Biochemist: The target is YhcF, a GntR-family transcriptional regulator from Dermacoccaceae: MFIPQRNAAVAGENAKVFTIDRESAQPTYEQICDQVAEGVRAGDFVVGSKLPTVRGLAADLRIAPGTVAKAYTELERSGLIVTRGRAGTFICAGQDTAAEELERAARELVVRVRRWNPARADVLAVVEQALKQDGIN

The starting binder is this nanobody: EVQLVESGGGLVQPGGSLRLSCVGSGRDLSFYLMGWYRQAPGQEPEFLARINNGGRAKYADSVKGRFTISRDLAKSTVYLQMDYLKPEDTAVYYCNAINPFSGENAWGQGTQVTVSS

In silico complex, binder last:
């Protein structure tokens, strides 16, 4: 009888699986946030995708519910998810929303630096260097 | 506990079509990755298709263009529409559900598809 228990890649297909590294210096709730965001960027979670309940995800990941609740709060604050009462929690931002996040981040940058009266060219050069260092083309 | 039950298999002539169904129960499967695999006698299992809860599908090259996976979240059901069937498609077809957070897999019992004149 064919039962490939835990090998999602047996037939040459990789399934994304969340991983929590309890030895990492990165807080667990941030690891959850990062992996949900990556799932959105990679297309694993699209607008309208339903996420587990806080308690369900905590059980699946074997972590405290409060940690998942903190992650969901942060994801909602950043606009990636929305809670619709009893209907559940859903992805509300997709790849198309990345442009909106870029615009928001750019405005925040400008607000934070304007009191120093930086030259336009200097601001652009610093941003371009940061993009190059992170491999963003 | 997740339970998956396949149906819709049978005997079909070359060039024909079949639609397989897989009904899931035991847990809310809306966030699960749902998929189809097949295994012919004496062969290794072969991935066919997978679909996420948003409807995004992925296919093996061997069936792309002929097979279509879909799901109905309200009915907890995933489908495999198989068109232009060939004798080489003869196999037992298995439904699969993967919890993307825990990594646990669930499998159905399989349904036989036979393509023969």
């Amino acid at each position: 009888m064919f039962i490939p228990q835990r090998n999602a890649a047996v037939a040459g297909e990789n399934a994304k699986v969340f991983t929590i590294d309890r030895e990492s210096a990165q807080p667990t709730y941030e690891q959850i946030c990062d992996q949900v965001a990556e799932g959105v960027r990679a297309g694993d979670f699209v607008v309208g995708s339903k996420l587990p309940t806080v308690r369900g995800l905590a059980a699946d990941l074997r972590i405290a519910p409060g940690t998942v609740a903190k992650a969901y709060t942060e994801l909602e604050r950043s606009g990636l998810i929305v809670t619709r009462g009893r209907a559940g929690t859903f992805i509300c931002a997709g790849q198309d929303t990345a442009a909106e996040e870029l615009e928001r981040a750019a405005r925040e940058l400008v607000v934070r630096v304007r009191r120093w009266n930086p030259a336009r060219a200097d601001v652009l050069a610093v941003v371009e260097q940061a993009l190059k260092q992170d491999g963003i083309n | 506990e997740v339970q998956l039950v396949e149906s819709g298999g049978g005997l079909v002539q070359p060039g024909g079509s079949l639609r397989l169904s897989c009904v899931g129960s035991g847990r809310d499967l809306s966030f699960y990755l749902m998929g189809w695999y097949r295994q012919a006698p004496g062969q290794e299992p072969e991935f066919l298709a997978r679909i996420n809860n948003g409807g995004r599908a992925k296919y093996a090259d061997s069936v792309k263009g002929r097979f279509t996976i879909s799901r109905d979240l309200a009915k907890s059901t995933v489908y495999l529409q198989m068109d232009y069937l060939k004798p080489e498609d003869t196999a037992v077809y298995y439904c699969n559900a993967i919890n993307p957070f825990s990594g646990e897999n669930a499998w159905g019992q399989g349904t036989q598809v036979t393509v023969s004149s």

How does it sit?

Structural biologist: Every structure and outcome here is computed; nothing has been made or measured. Numbering runs sequentially along each chain, not by an antibody scheme. The binder's CDR3 puts Phe101 against target Phe18, Phe45, Pro52 and Leu57. In CDR1, Arg27 and Asp28 form salt bridges with target Asp60 and Lys50. CDR2 hydrogen-bonds to target Ala42, Gly43, Ser49 and Lys50, while the framework meets the target's N-terminus.

Biochemist: Is I98W, in CDR3, stronger, weaker or unchanged?

Structural biologist: Predicted much weaker. Ile98 rests against target Ala15, and with tryptophan no reliable pose emerges. The indole may be too bulky there.

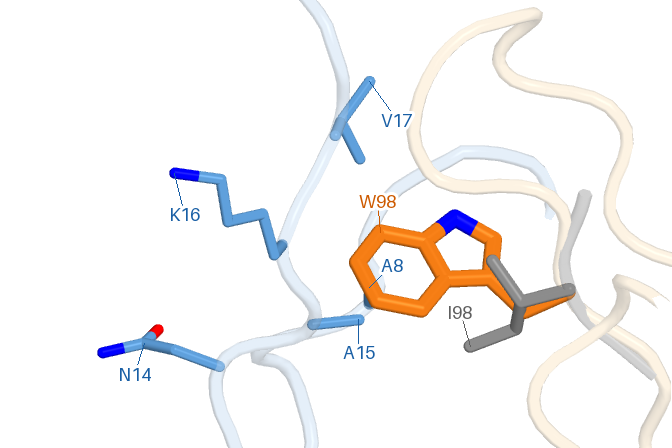
I98W overlaid on the earlier pose near target Ala15, with the old side chain gray, the new one orange and target residues blue. In every panel, a dashed line is a polar contact in that particular model; the text goes by what most predictions agree on, which may be fewer bonds.

Biochemist: What's the likely effect of S30L+R56L, in CDR1 and CDR2?

Structural biologist: Likely a large loss in binding. Ser30 only grazes target Lys50, but Arg56 lies against Gly43 and hydrogen-bonds to the Ala42 backbone, which leucine's side chain cannot do. The variant has no dependable pose, and neither mutation can be blamed alone.

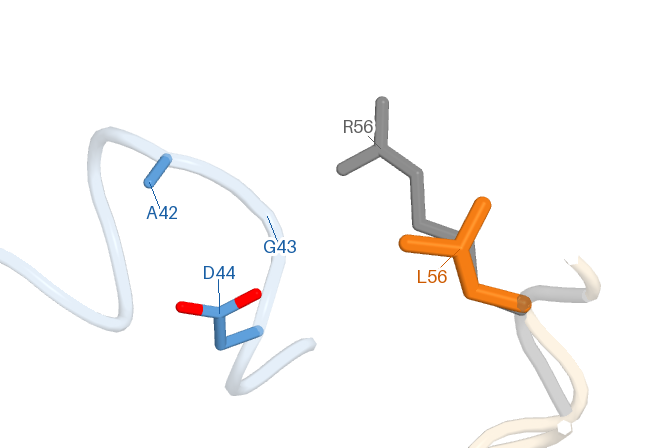
R56L overlaid on the earlier pose near target Ala42, Gly43 and Asp44.

Biochemist: What does N53M+P100F, in CDR2 and CDR3, do to affinity?

Structural biologist: Raises it greatly, by prediction. Asn53 hydrogen-bonds to target Ser49 and Lys50; Met53 instead lies against Asp44 and Phe45. Phe100 keeps proline's backbone hydrogen bond to target Phe18 and adds packing against Val17, Phe18 and Phe45. The pose shifts, bringing binder Phe31 onto target Lys50 and Leu51. Burying more nonpolar surface probably helps, though the mutations share the credit. This becomes the incumbent, our best design so far.

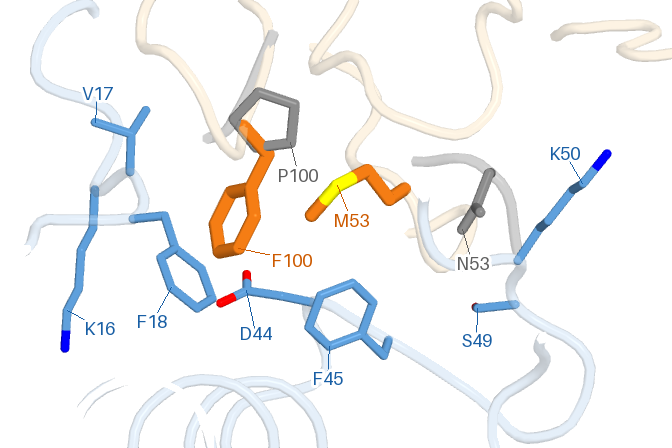
N53M+P100F with target Val17, Phe18, Asp44, Phe45, Ser49 and Lys50.

Biochemist: Would ordering F31V+N99Q, in CDR1 and CDR3, give me a better binder?

Structural biologist: No, a far worse one is predicted, with no trustworthy pose. Phe31 covers target Lys50, Leu51 and Pro52, whereas Asn99 just brushes Val17 and Asp60. Valine may be too short, but the glutamine could also contribute.

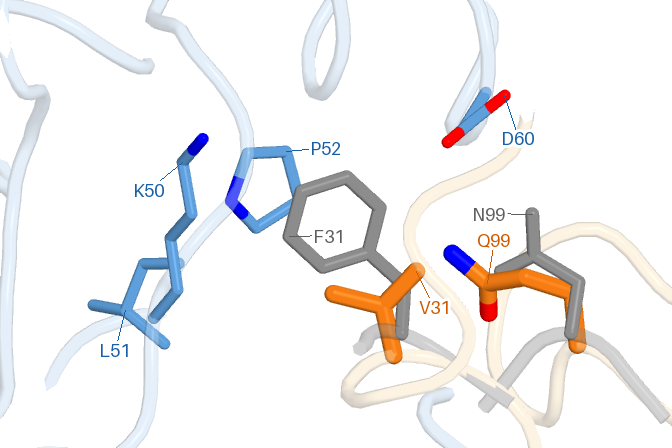
F31V+N99Q overlaid on the earlier pose near target Lys50, Leu51, Pro52 and Asp60.

Biochemist: Does F100W+S102E, both in CDR3, cost us anything?

Structural biologist: Yes, much of the predicted binding, and the pose becomes uncertain. Tryptophan enlarges the ring against target Phe18 and Phe45, while glutamate replaces a serine touching target Asp60. Crowding and charge repulsion are both plausible.

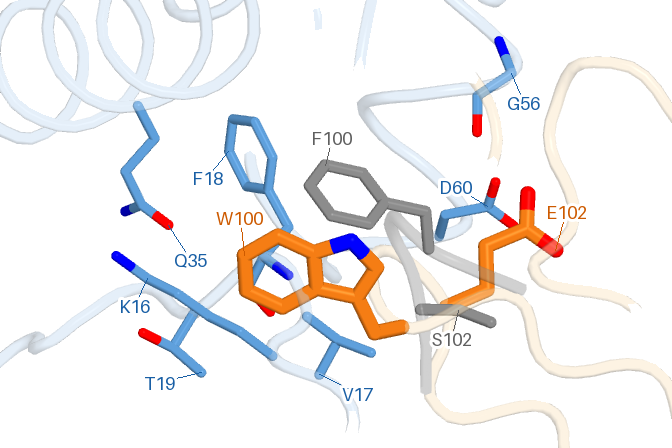
F100W+S102E overlaid on the earlier pose near target Val17, Phe18 and Asp60.

Biochemist: Stronger, weaker or unchanged for F100Y+F101N?

Structural biologist: Much weaker in the prediction, without a credible pose. Both phenylalanines contact target Phe18 and Phe45. Adding a hydroxyl to one and replacing the other with a small amide probably suits that greasy surface poorly.

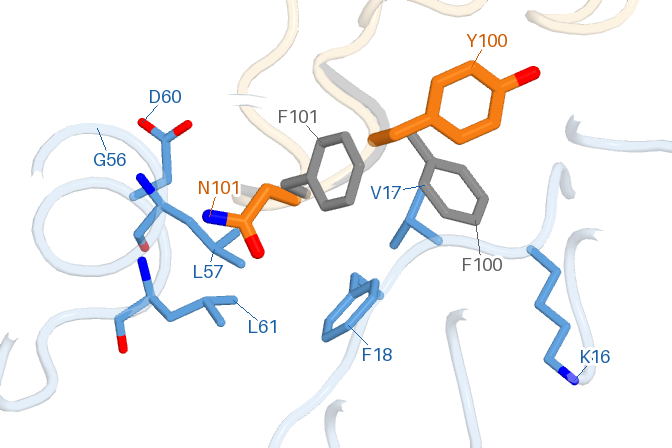
F100Y+F101N overlaid on the earlier pose near target Val17, Phe18 and Leu57.

Biochemist: What should I expect from F100W alone?

Structural biologist: Likely a loss in binding. Trp100 keeps the contacts with target Phe18 and Phe45 but leaves Val17 and reaches Gln35 and Gly39, suggesting the larger ring fits less well. The milder loss implies that S102E added to the earlier damage.

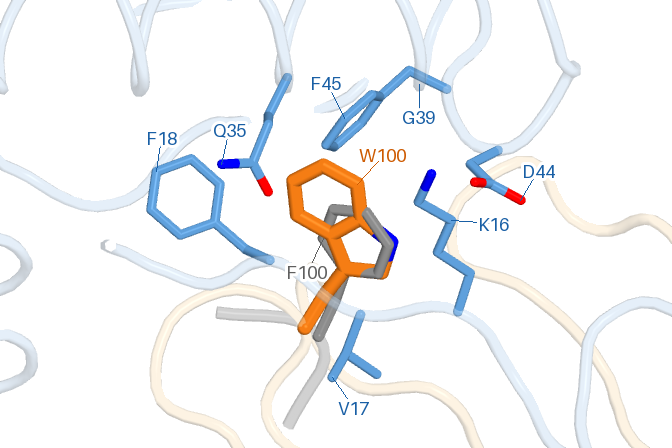
F100W with target Val17, Phe18, Gln35, Gly39 and Phe45.

Biochemist: How does S30Y affect affinity?

Structural biologist: Predicted affinity holds steady. Where serine hardly reaches target Lys50, tyrosine lies against it and hydrogen-bonds to its backbone. Added contacts evidently need not help, and we keep Ser30.

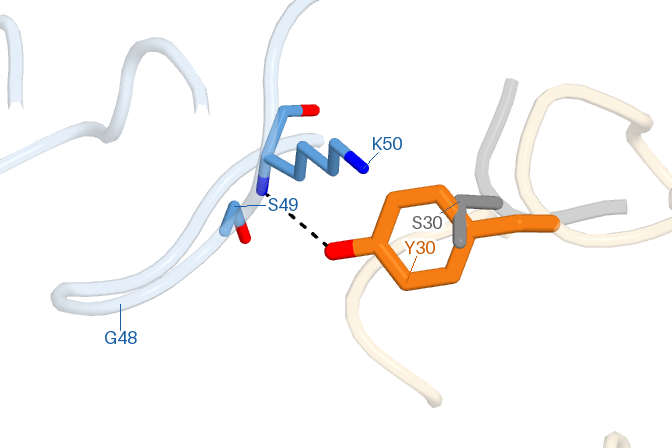
S30Y with target Gly48, Ser49 and Lys50.

Biochemist: Would D28I, in CDR1, be a better binder to order?

Structural biologist: No, it is expected to be worse. Asp28's salt bridge with target Lys50 disappears, isoleucine finds no lasting partner, and binder Phe31 also loses that lysine.

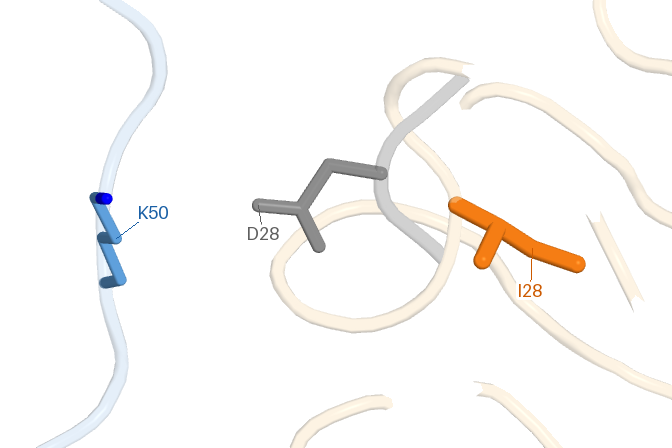
D28I with target Lys50.

Biochemist: Is there a cost to F100H?

Structural biologist: Yes, a heavy predicted loss, with no convincing pose. Histidine is smaller and more polar than phenylalanine, so it presumably makes a poor partner for target Val17, Phe18 and Phe45.

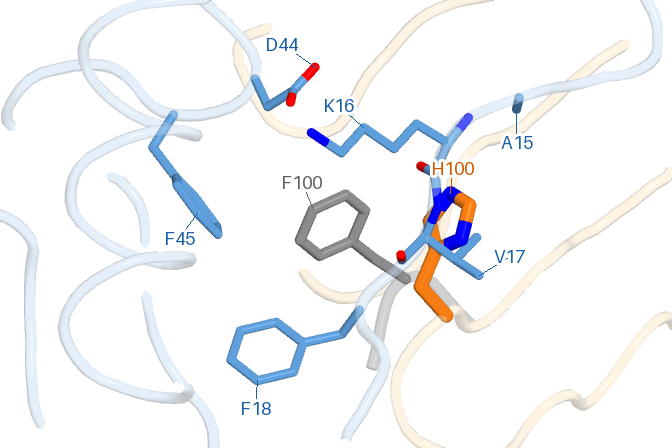
F100H overlaid on the earlier pose near target Val17, Phe18 and Phe45.

Biochemist: Where does M53N+S102T fall: stronger, weaker or unchanged?

Structural biologist: Computed to be much weaker. Asn53 regains its hydrogen bonds to target Ser49 and Lys50 but gives up Asp44 and Phe45. Binder Phe31 and Phe101 lose some packing too. Thr102 touches target Asp60 as serine does, so I suspect position 53, though this pair cannot prove it.

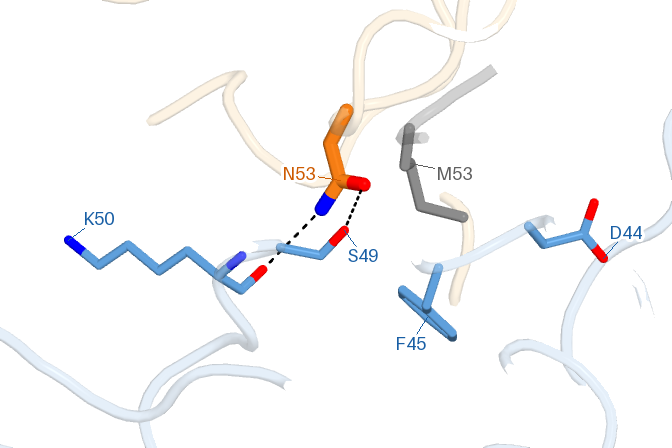
M53N with target Asp44, Phe45, Ser49 and Lys50.

Biochemist: And the likely effect of M53G?

Structural biologist: Likely a large loss, this time with position 53 isolated. Glycine abandons target Asp44 and Phe45 and scarcely reaches Ser49. Binder Gly54 loses its backbone hydrogen bond to Asp44, and Phe31 slips off Lys50 and Leu51. Methionine seems to help seat both loops.

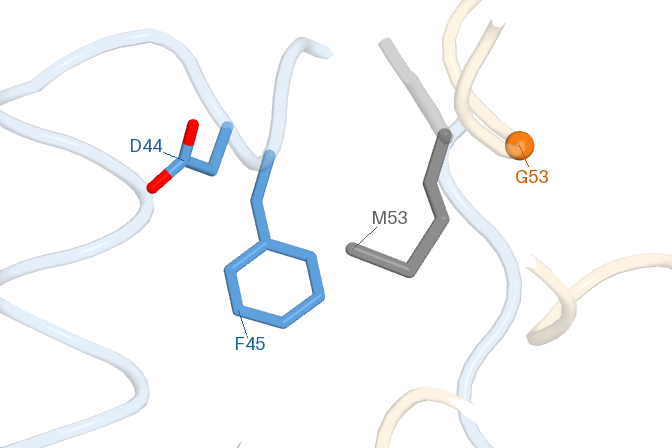
M53G with target Asp44 and Phe45.

Biochemist: What does D28N do to affinity?

Structural biologist: Lowers it sharply, by prediction. Asparagine has aspartate's shape without its charge and makes no stable contact with target Lys50. Both replacements suggest the charge matters, though the contacts don't explain why this one fares worse than isoleucine.

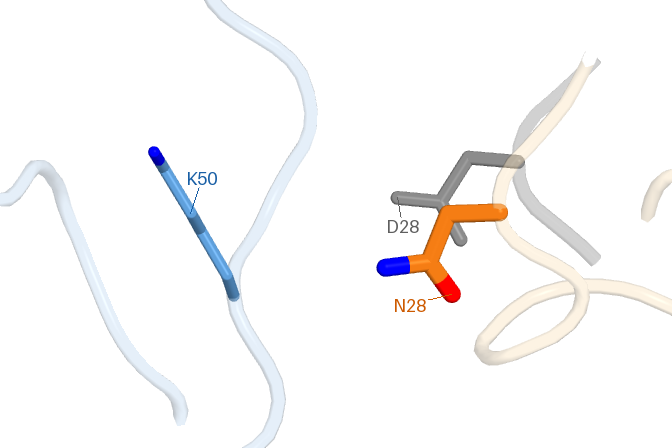
D28N with target Lys50.

Biochemist: Would ordering F31Y get me a better binder?

Structural biologist: No, an equivalent one is predicted. Tyr31 keeps target Pro52 but loses Lys50 and Leu51, while binder Glu104 gains a salt bridge with target Arg62. These may offset each other. The incumbent stands.

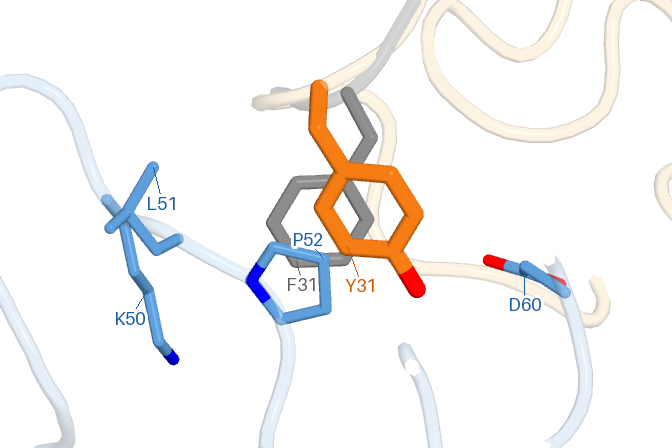
F31Y with target Lys50, Leu51, Pro52 and Asp60.

Biochemist: Does R50V, in CDR2, cost us any binding?

Structural biologist: Yes, predicted binding falls. Binder Arg50 lies along target Glu13 and Ala15, whereas valine only skims Glu13, and binder Arg56 loses its hydrogen bond to Ala42. A long, positive side chain probably suits the nearby glutamate.

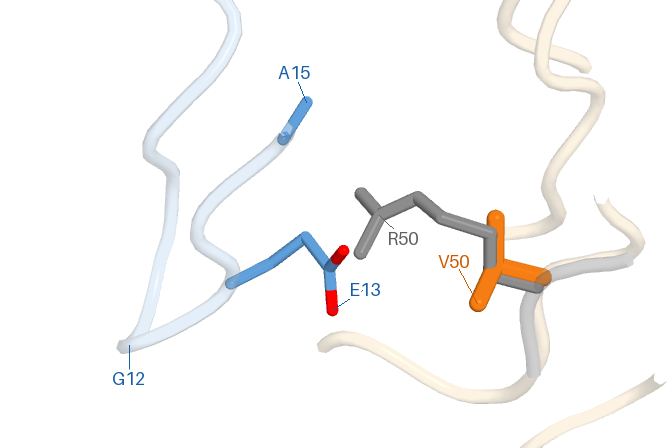
R50V with target Gly12, Glu13 and Ala15.

Biochemist: Is N52R, also in CDR2, stronger, weaker or unchanged?

Structural biologist: Predicted stronger. Asn52 hydrogen-bonds to the target's Gly43 backbone; arginine instead reaches the Lys16 backbone and forms a salt bridge with Asp44. Binder Tyr37 also gains a hydrogen bond to target Glu13. The gains apparently outweigh Asp28 and Phe31 losing target Lys50. Arg52 joins the incumbent.

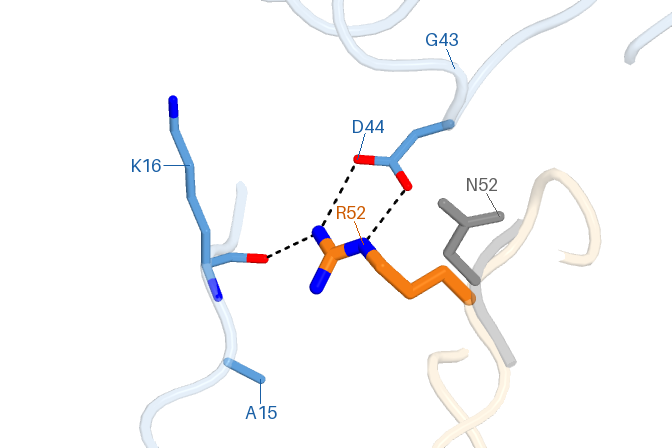
N52R with target Lys16, Gly43 and Asp44.

Biochemist: What's the likely effect of F31W?

Structural biologist: Likely a gain in binding. Phe31 now touches only target Leu51 and Pro52; the broader indole also covers Lys50, and Asp28's salt bridge to that lysine returns. That seems to outweigh binder Phe101 losing target Phe45 and Asp60. Trp31 is carried forward.

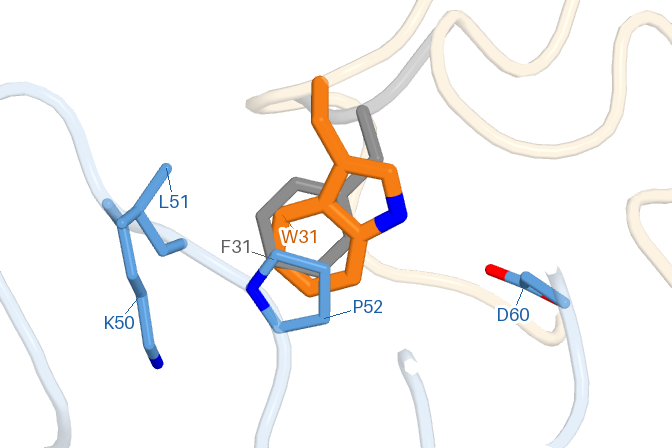
F31W with target Lys50, Leu51, Pro52 and Asp60.

Biochemist: What does F100Y+F101Y do to affinity?

Structural biologist: Lowers it, in the prediction. Both tyrosines keep the phenylalanines' partners, and binder Met53 loses target Asp44. The contacts explain little; burying hydroxyls may be costly, but I can't say which one matters.

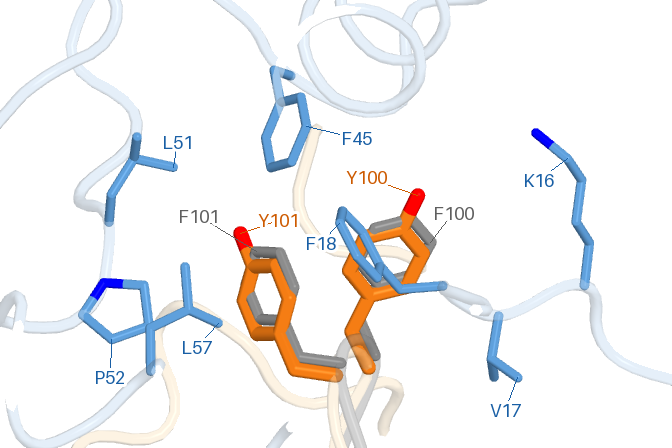
F100Y+F101Y with target Val17, Phe18, Phe45, Pro52 and Leu57.

Biochemist: Which design comes out best overall?

Structural biologist: F31W+N52R+N53M+P100F, with a confidently modelled interface and much stronger predicted binding than the start: EVQLVESGGGLVQPGGSLRLSCVGSGRDLSWYLMGWYRQAPGQEPEFLARIRMGGRAKYADSVKGRFTISRDLAKSTVYLQMDYLKPEDTAVYYCNAINFFSGENAWGQGTQVTVSS

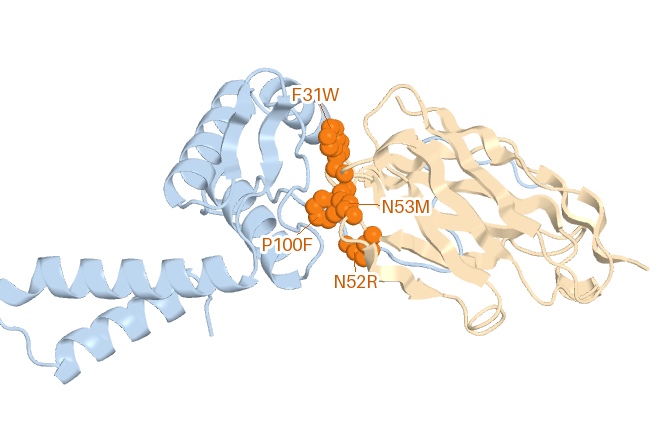
The final complex, with the target pale blue, the binder pale orange and the mutated side chains as orange spheres.

Biochemist: So what does this target want from a binder?

Structural biologist: The predictions favor a nonpolar core: phenylalanines at binder positions 100 and 101 against target Val17, Phe18, Phe45, Pro52 and Leu57, with Met53 against Asp44 and Phe45. Position 31 suits a large aromatic, preferably tryptophan, across target Lys50 to Pro52. Around that core they favor complementary charges: binder Asp28 for target Lys50, Arg50 for Glu13, and Arg52 for Asp44.

They disfavor removing the charge at 28, shortening 50 or 53, putting tryptophan at 98, and using a larger or more polar ring at 100. Polar replacements at 101, leucine at 56 and glutamate at 102 also look risky, though each appears only alongside another mutation.